Designing a small binder for RNA 2',3'-cyclic phosphodiesterase

The site on this target sets two chemical demands side by side. One part is rich in positive charge, with Arg4, Arg30, Arg119 and Arg129 close to Phe43, Ser162 and Ser169. The other is largely nonpolar, with Phe79, Met87, Trp89 and Val122 near His124. How should one small protein satisfy both?

The target is RNA 2',3'-cyclic phosphodiesterase from Alphaproteobacteria, an enzyme that acts on RNA; the sequence may be one domain of it.

Target sequence: MIHRLFIGISPPDWLKSQLIATMDGVEGARWQNEKQLHLTLRFVGDVDTALADRLAKALEEVCSGCPAFPLAMEGAGTFEKNNQAQMLWAGVSHSPELIALQKRVEQICQMVGLEADTRVFVPHITLARLNSSSGPVQPFLDRNADLSSEVYRVERIILYESHLSQTGSIYKEVKHYPLL

The starting binder has 69 residues. Helix 1 leads into a long acidic loop, and helix 2 follows.

Starting binder sequence: MSEKEEFAERLLAALKAYLESDDDDDDDDDDDDDNSPAMAADMLLQQLKRRGFDVEWAIEYAKEKLGIR

Modelled complex:
């Protein structure tokens, strides 16, 4: 059996509500819902059950080694490829603790046998997926360039399992790991 | 290391990865994996501009480290 996994952070419900309130002004955008909103720490991809179980157990090390820390939303943007907007994202405040947490998660993934992810970590929350039928993004960007939030504490990380459905990805929260 | 220098180092790493990627099919359209080298570099540039950091300094810093002139 193959599991599609990633490790991430779920914003608190009040912050998800704030992010959902921004989701307007782009025709045909596939806006993320409250069950989809997250900050990815490390994409894992397809693994068998044995490796999934080893990873889930190994991630318990964050519970004793990584402190809880403050974070806030900071700014919004888009990513374009071939002059076509692909997504809308919300940024987060600069956090050395978040960077350190991501590095520890990467180390744990490698310890259980996953190949190193050498890509640069740029923390963000995806708000929308776009395609060639999507309308202009500039009205959203004009409204939300200075997106901000109250500070919240990141108190846990989550191992997610992803399933593709007719309406997009469905994420199951396999396990929660409290931070110190 | 300052926040500005940390962003510049991350930009350097993203640009290096982008330049070293295979030329035509390096961008997987995977909704669960939003982290191509091109995306990382673009997001870091947007974040540098938003924070009021000197983007030209960050680009020059990256060029020097990569040996590009």
């Amino acid at each position: 059996m193959i599991h599609r996994l990633f490790i991430g952070i779920s914003p608190p419900d009040w912050l998800k509500s704030q992010l959902i309130a921004t989701m307007d002004g782009v025709e045909g955008a596939r806006w993320q819902n409250e069950k989809q909103l997250h900050l990815t720490l490390r994409f894992v991809g397809d693994v068998d059950t044995a490796l999934a179980d080893r990873l889930a157990k190994a991630l318990e090390e964050v519970c004793s080694g990584c402190p809880a820390f403050p974070l806030a939303m900071e700014g919004a943007g888009t990513f374009e490829k071939n002059n076509q907007a692909q997504m809308l994202w919300a940024g987060v405040s600069h956090s050395p603790e978040l960077i350190a947490l991501q590095k520890r998660v990467e180390q744990i993934c490698q310890m259980v046998g996953l190949e190193a992810d050498t890509r640069v970590f740029v923390p963000h929350i995806t708000l929308a997926r776009l395609n060639s039928s999507s309308g202009p993004v500039q009205p959203f960007l004009d409204r939300n360039a200075d997106l901000s939030s109250e500070v919240y504490r990141v108190e846990r990380i989550i191992l997610y399992e992803s399933h593709l459905s007719q309406t997009g990805s469905i994420y199951k929260e396999v396990k929660h790991y409290p931070l110190l | 290391m300052s926040e500005k220098e940390e962003f510049a180092e991350r930009l350097l790493a993203a640009l290096k990865a982008y330049l070293e990627s295979d030329d035509d099919d390096d961008d997987d359209d995977d909704d669960d994996d939003d982290n191509s080298p091109a995306m990382a570099a673009d997001m870091l540039l947007q974040q540098l501009k938003r924070r009021g950091f000197d983007v030209e300094w960050a680009i020059e810093y990256a060029k020097e480290k990569l040996g590009i002139r």

Every structure and outcome below is computed by a model, and none has been measured in a laboratory. In each round, edits are made to the parent sequence, the best design so far.

1. Problem: Three edits are made together: p.Asp31Glu in the loop, and p.Ala38Leu and p.Gln47Ile in helix 2. Asp31 forms salt bridges with the target's Arg30 and Arg129. Ala38 makes slight contact with the target's Phe79, and Gln47 with its Trp89, Val122 and Pro123. What do a longer acid and two larger nonpolar side chains do? Solution: Predicted binding is stronger, and all three edits join the parent sequence. Glu31 keeps both salt bridges and adds a hydrogen bond to the target's Ser169, while Leu38 now packs against Phe79 and Ile47 against Trp89. The added nonpolar surface probably suits those aromatic rings, though the gain belongs to the set.

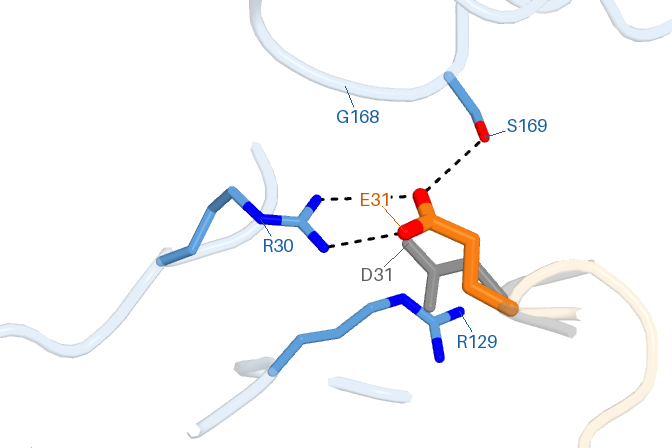
Close-up of p.Asp31Glu near the target's Arg30, Arg129, Gly168 and Ser169, with the old side chain gray, the new one orange and the target's residues blue. The close-ups each come from a single predicted structure, whose polar contacts are dashed; the description keeps to bonds found in a majority of the models.

2. Problem: The edits are p.Asp30Tyr in the loop, and p.Met39Phe and p.Met43Ile in helix 2. Asp30 forms a salt bridge with the target's Arg4. Met39 packs against the target's Phe79, Met87 and His124, and Met43 against its Trp89, Val122 and His124. Can an aromatic ring replace the acid while the methionines change shape? Solution: Weaker predicted binding is the result, so the parent sequence stands. Tyr30 lies against the target's Arg4 and Phe43, Phe39 keeps its neighbors, and Ile43 loses His124. Binder Asp32 also gives up its salt bridge with Arg4. Losing negative charge beside that arginine is a likely cost, but the three edits cannot be separated.

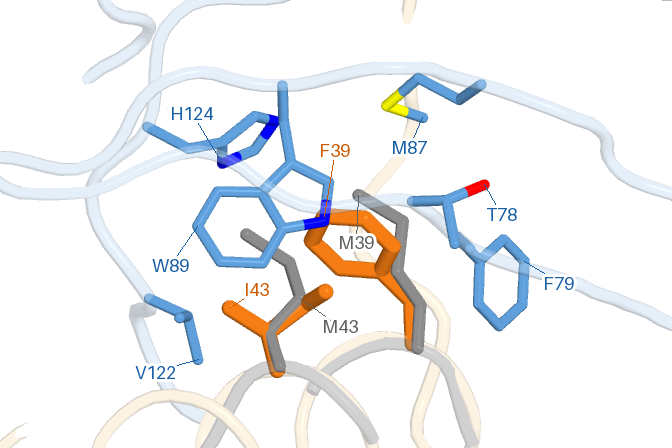
Close-up of p.Met39Phe and p.Met43Ile near the target's Thr78, Phe79, Met87, Trp89, Val122 and His124.

3. Problem: Four edits come together: p.Arg10Met and p.Ala17Ile in helix 1, p.Asn35Ser in the loop and p.Asp42Ser in helix 2. Arg10 packs against the target's Val120, and Ala17 has no steady contact. Asn35 packs against the target's Arg119 and hydrogen-bonds to it through its own backbone. Asp42 rests on the target's Phe79. Does less charge help here? Solution: The model predicts stronger binding, and the parent sequence takes up all four. Met10 stays on Val120, Ile17 gains packing on Arg119, and Ser42 stays on Phe79. Ser35 keeps its packing but loses the backbone hydrogen bond, while binder Asp26 gains a salt bridge with the target's Lys81. Uncharged side chains may sit more easily on Val120 and Phe79; no single edit can claim the gain.

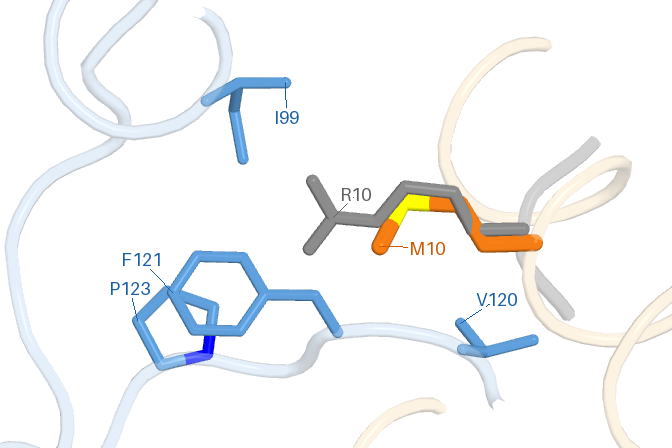
Close-up of p.Arg10Met near the target's Ile99, Val120, Phe121 and Pro123.

4. Problem: Consider p.Glu3Leu in helix 1 with p.Asp30Glu and p.Asp32Ser in the loop. Glu3 makes slight contact with the target's His94, and Asp30 pairs with its Arg4. Asp32 also pairs with Arg4, packs on Phe43 and Tyr171, and hydrogen-bonds to Ser162, Ser169 and Tyr171. Can the loop spare one acid if its neighbor grows longer? Solution: Predicted binding is about the same, and the parent sequence is kept. Leu3 packs on His94, but Ser32 retains only Phe43. The modelled binder settles differently: Glu30 takes over contacts with Arg30, Arg129 and Ser169, while Glu31 moves to Arg4, Phe43 and Ser162. This exchange of partners among the acids may offset the lost charge.

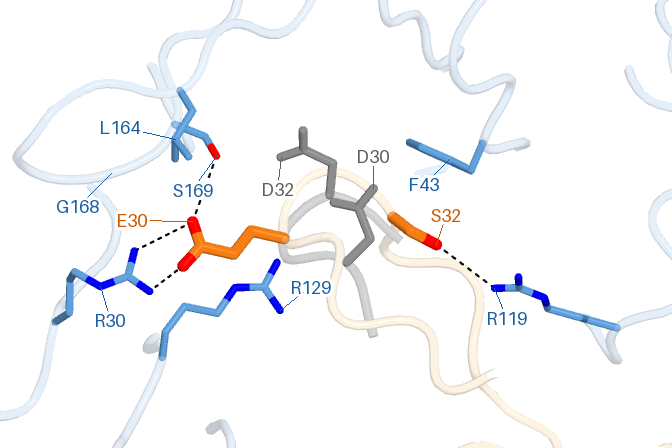
Close-up of p.Asp32Ser and p.Asp30Glu near the target's Arg30, Phe43, Arg119, Arg129, Leu164, Gly168 and Ser169.

5. Problem: The edits are p.Glu3His, p.Glu31Val, p.Leu38Ile and p.Ser42Glu. Glu3 lightly meets the target's His94. Glu31 pairs with Arg30, hydrogen-bonds to Ser169 and, through its backbone, to Arg129, on which it also packs. Leu38 and Ser42 both lie on Phe79. What if the loop loses an acid and helix 2 gains one? Solution: Binding is predicted to be far weaker, and the parent sequence is unchanged. Val31 keeps only the backbone hydrogen bond to Arg129. His3 packs on His94, Ile38 stays on Phe79, and Glu42 adds a hydrogen bond to the backbone of the target's Glu80. Binder Arg50 loses its salt bridge with the target's Glu74. A neutral valine cannot pair with Arg30, which probably contributes to the large loss.

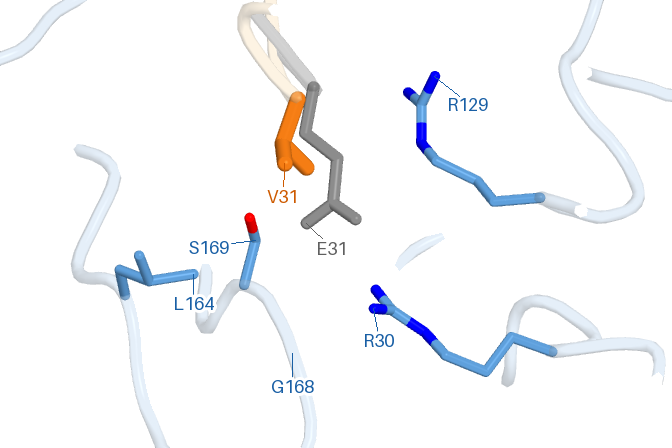
Close-up of p.Glu31Val near the target's Arg30, Arg129, Leu164, Gly168 and Ser169.

6. Problem: Now p.Asp30Glu and p.Asp33Phe in the loop join p.Met39Ala in helix 2. Asp30 pairs with the target's Arg4; Asp33 packs on Phe43 and pairs with Arg119; Met39 packs on Phe79 and Met87. Is aromatic bulk in the loop a fair trade for a smaller helix residue? Solution: The trade is predicted to give weaker binding, so none of it is kept. Glu30 pairs with Arg30 instead of Arg4, Phe33 only grazes Arg129, and Ala39 loses Met87. Binder Asp32 also loses its hydrogen bonds to Ser162 and Ser169. Missing charge at 33 and missing bulk at 39 are both plausible causes.

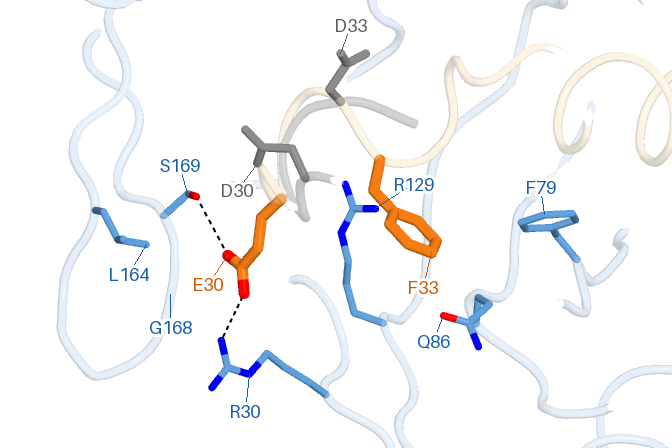
Close-up of p.Asp33Phe and p.Asp30Glu, with the old binder laid onto the new pose, near the target's Arg30, Phe79, Gln86, Arg129, Leu164, Gly168 and Ser169.

7. Problem: A single edit, p.Leu38Tyr, puts an aromatic ring in helix 2 where Leu38 packs on the target's Phe79. Does ring against ring do better? Solution: With tyrosine, predicted binding is weaker, and leucine stays. Tyr38 still packs on Phe79, so the contacts do not explain the loss. Because nothing else changes, the preference for leucine over tyrosine can be assigned to this position.

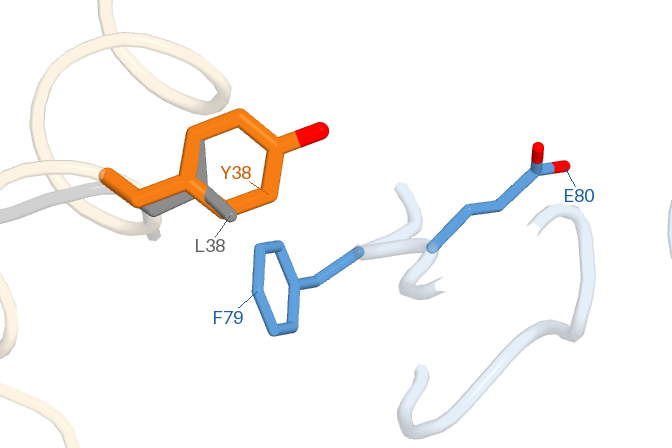
Close-up of p.Leu38Tyr near the target's Phe79 and Glu80.

8. Problem: The edits are p.Glu3Asp in helix 1 and p.Asp26Glu, p.Asp30Glu and p.Asp33Leu in the loop. Glu3 makes slight contact with the target's His94. Asp26 pairs with Lys81, Asp30 with Arg4, and Asp33 with Arg119 while also packing on Phe43. Does the length of an acid matter, and can one be spared? Solution: Predicted binding comes out weaker, and the parent sequence holds. Asp3 remains a slight contact, and Glu26 loses Lys81. Glu30 reaches Arg30, Arg129 and Ser169, displacing Glu31, which turns to Phe43 and Ser162. Leu33 barely meets Phe79. An uncharged leucine cannot pair with Arg119, a likely part of the loss.

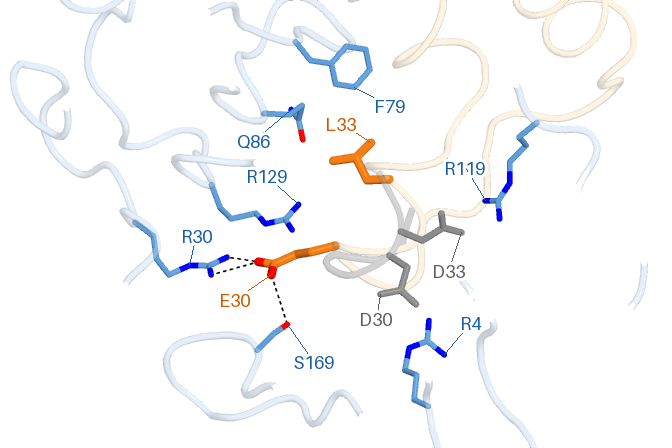
Close-up of p.Asp30Glu and p.Asp33Leu near the target's Arg4, Arg30, Phe79, Gln86, Arg119, Arg129 and Ser169.

9. Problem: Take p.Asp30Glu and p.Glu31Asn in the loop with p.Met43Phe in helix 2. Asp30 pairs with the target's Arg4, and Glu31 pairs with Arg30 and also contacts Arg129 and Ser169. Met43 packs on the target's Met87, Trp89, Val122 and His124. Can an amide stand in for the acid, and a ring for methionine? Solution: The set is predicted to bind more weakly and is set aside. Binder Phe43 keeps all four neighbors, so the visible changes lie in the loop. Glu30 now packs only on Leu164, Asn31 touches the target's Phe43, and Asp32 loses its salt bridge with Arg4. Neutral asparagine cannot form a salt bridge with Arg30, which likely hurts.

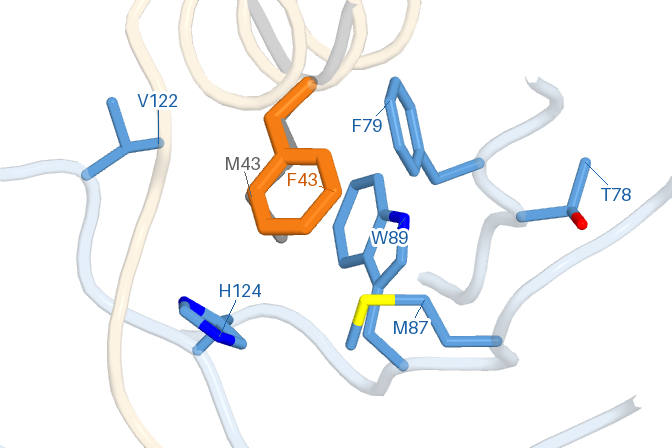
Close-up of p.Met43Phe near the target's Thr78, Phe79, Met87, Trp89, Val122 and His124.

10. Problem: Here p.Asp32Met and p.Asp34Tyr replace two loop acids, and p.Ser42Leu alters helix 2. Asp32 pairs with the target's Arg4 and contacts Phe43, Ser162, Ser169 and Tyr171. Asp34 pairs with Arg129, hydrogen-bonds to Thr126 and packs on Met87. Ser42 lies on Phe79. Would greasier side chains serve as well? Solution: Far weaker predicted binding follows, and the parent sequence remains. Met32 keeps only Phe43, Tyr34 moves to Arg119, and Leu42 still lies on Phe79. Binder Asp33 switches its salt bridge from Arg119 to Arg129. Removing two negative charges from an arginine-rich area is the likeliest problem.

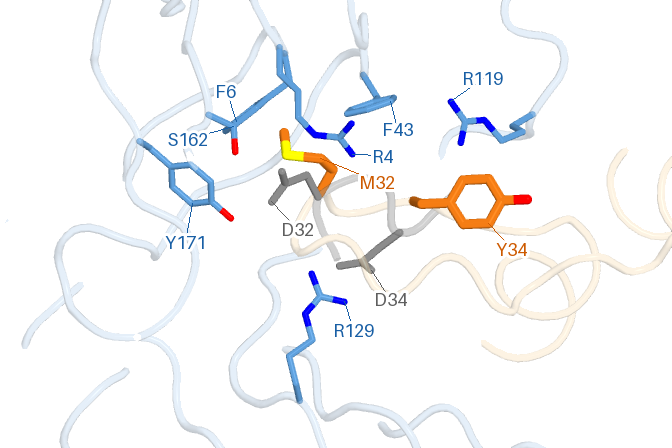
Close-up of p.Asp32Met and p.Asp34Tyr near the target's Arg4, Phe6, Phe43, Arg119, Arg129, Ser162 and Tyr171.

11. Problem: The edits are p.Met10Asn in helix 1 and p.Ala40Ile and p.Arg50Glu in helix 2. Met10 packs on the target's Val120, and Ala40 slightly touches Val120 and Val122. Arg50 packs on Glu74 and Gly75 and pairs with Glu74. What follows when the charge at 50 is reversed? Solution: Predicted binding is weaker, with no edit carried forward. Asn10 stays on Val120 and Ile40 gains packing on Arg119 and Val120, yet Glu50 makes only slight contact with Gly75, Ala76 and Gly77. Two negative charges, binder Glu50 and target Glu74, probably repel.

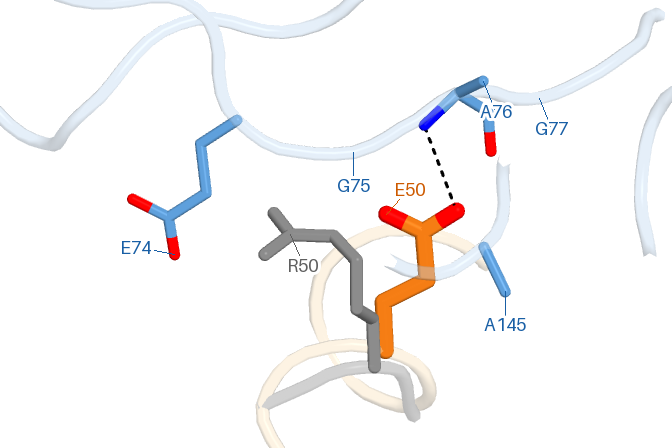
Close-up of p.Arg50Glu near the target's Glu74, Gly75, Ala76, Gly77 and Ala145.

12. Problem: One edit, p.Arg51Tyr, acts in helix 2, where Arg51 forms a salt bridge with the target's Glu74. Is the positive charge essential? Solution: Apparently not, since predicted binding is about the same; arginine stays in the parent sequence. Tyr51 packs on Glu74 and hydrogen-bonds to it, which may make up for the lost salt bridge.

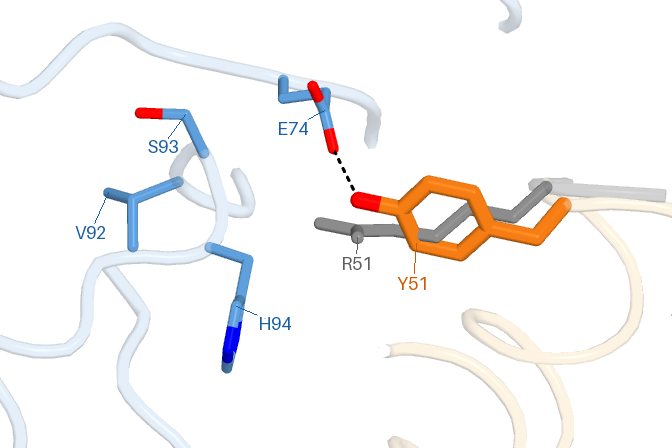
Close-up of p.Arg51Tyr near the target's Glu74, Val92, Ser93 and His94.

13. Problem: Three conservative edits are p.Asp30Glu, p.Leu38Met and p.Leu44Ile. Asp30 pairs with the target's Arg4, Leu38 packs on Phe79 and Leu44 on Val122. Do close relatives perform alike? Solution: Together they do, with predicted binding about the same, and the parent sequence is not replaced. Each new residue keeps its partner, though binder Glu31 loses its packing on Arg129 and its hydrogen bond to Ser169. Similar charge and polarity probably account for the small effect.

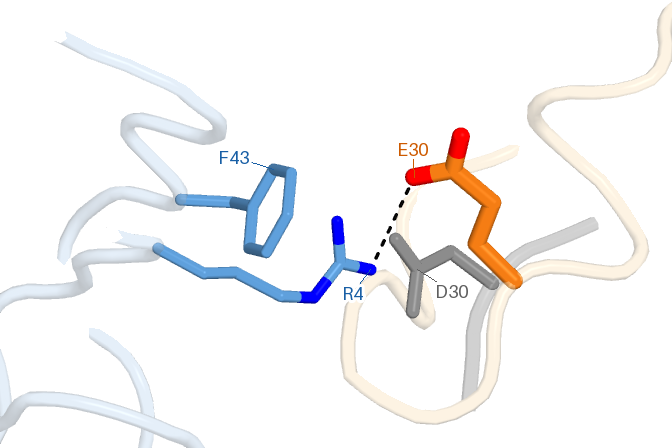
Close-up of p.Asp30Glu near the target's Arg4 and Phe43.

14. Problem: p.Glu3Leu is made alone in helix 1, where Glu3 makes slight contact with the target's His94. Is a nonpolar side chain better suited here than an acid? Solution: Yes, by prediction: binding is stronger, and Leu3 enters the parent sequence. It now packs on His94, probably because its nonpolar side chain rests more readily against the ring. As the only edit, it accounts for the gain.

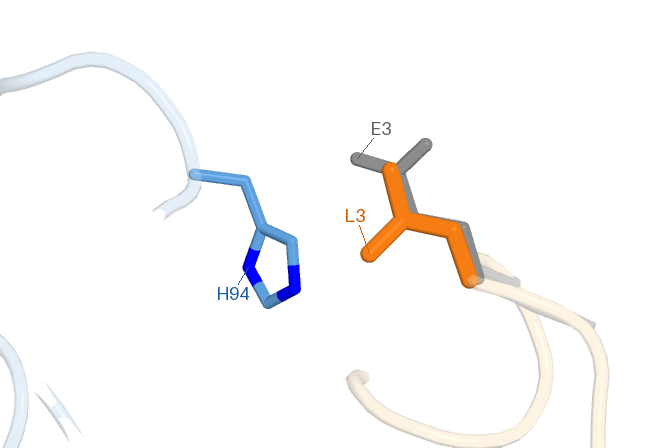
Close-up of p.Glu3Leu near the target's His94.

15. Problem: The edits are p.Met10Leu and p.Ala14Leu in helix 1, with p.Glu31Met and p.Asp32Glu in the loop. Met10 and Ala14 pack on the target's Val120. Glu31 pairs with Arg30 and Arg129 and hydrogen-bonds to Ser169. Asp32 pairs with Arg4, packs on Phe43, and hydrogen-bonds to Ser162, Ser169 and Tyr171. How much change can both regions absorb? Solution: Not this much, as predicted binding is far weaker and the parent sequence stays put. Leu10 and Leu14 have no steady contact, and Leu3 loses His94. Met31 keeps its backbone hydrogen bond to Arg129 but neither salt bridge. Glu32 gains packing on Phe6 yet loses its pairing with Arg4. The lost charge pairing probably matters, though the shares are unknown.

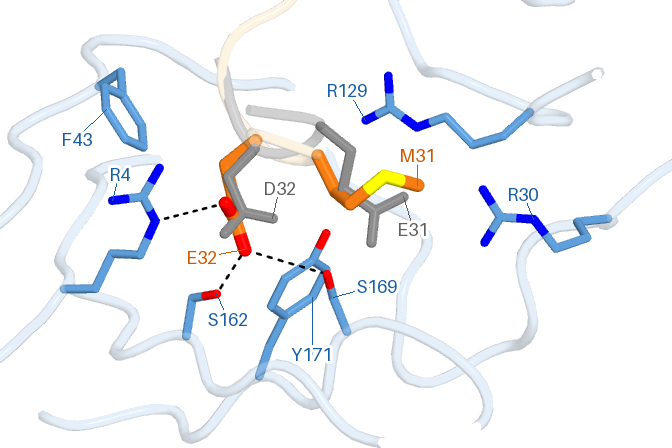
Close-up of p.Asp32Glu and p.Glu31Met near the target's Arg4, Arg30, Phe43, Arg129, Ser162, Ser169 and Tyr171.

16. Problem: The edits are p.Leu3Lys, p.Asp33Leu, p.Met39Glu and p.Arg51Ala. Leu3 packs on the target's His94; Asp33 packs on Phe43 and pairs with Arg119; Met39 packs on Phe79, Met87 and His124; Arg51 pairs with Glu74. Does the interface survive changes at all four places? Solution: Predicted binding is far weaker, and the edits are dropped. The model no longer places the binder with confidence, so no new contacts can be read. Putting a charged glutamate where methionine meets Phe79 and Met87 is a plausible cause, but the other edits may share the blame.

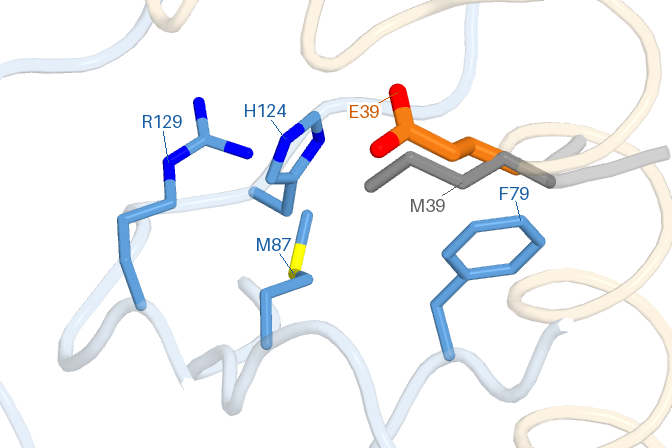
Close-up of p.Met39Glu near the target's Phe79, Met87, His124 and Arg129.

The best design is therefore the parent sequence from round 14. It carries p.Glu3Leu, p.Arg10Met, p.Ala17Ile, p.Asp31Glu, p.Asn35Ser, p.Ala38Leu, p.Asp42Ser and p.Gln47Ile, and its predicted binding is far stronger than the starting binder's.

Final binder sequence: MSLKEEFAEMLLAALKIYLESDDDDDDDDDEDDDSSPLMAASMLLQILKRRGFDVEWAIEYAKEKLGIR

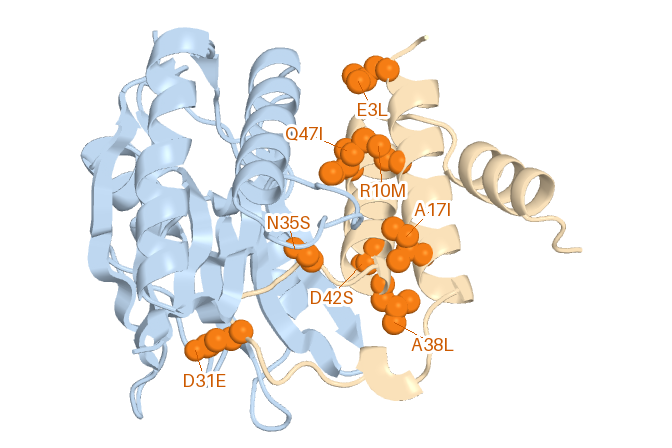
The whole final complex, with the target pale blue, the binder pale orange, and the side chains that differ from the start shown as orange spheres.

What does this target want from a binder? In the loop, the predictions favor acids at 30 through 34, facing Arg4, Arg30, Arg119 and Arg129. Glutamate suits 31; valine, asparagine and methionine there all appear in weaker sets. Aspartate is the safer choice at 32 and 33, although serine at 32 belongs to a set that holds level. Glutamate at 30 never comes with a gain, and always has company.

In helix 2, the predictions favor nonpolar side chains over Phe79, Met87, Trp89 and Val122: leucine at 38 and methionine at 39 and 43. Only tyrosine at 38 is shown to be worse by itself. Serine at 42 is favored over glutamate or leucine, on mixed evidence. Arginine suits 50, near Glu74, while 51 accepts arginine or tyrosine.

In helix 1, leucine at 3 has the clearest support. Methionine at 10, alanine at 14 and isoleucine at 17 fit the best design, but their separate contributions remain untested. Above all, the predictions advise against removing acids that face the arginines, or placing charge on the nonpolar patch.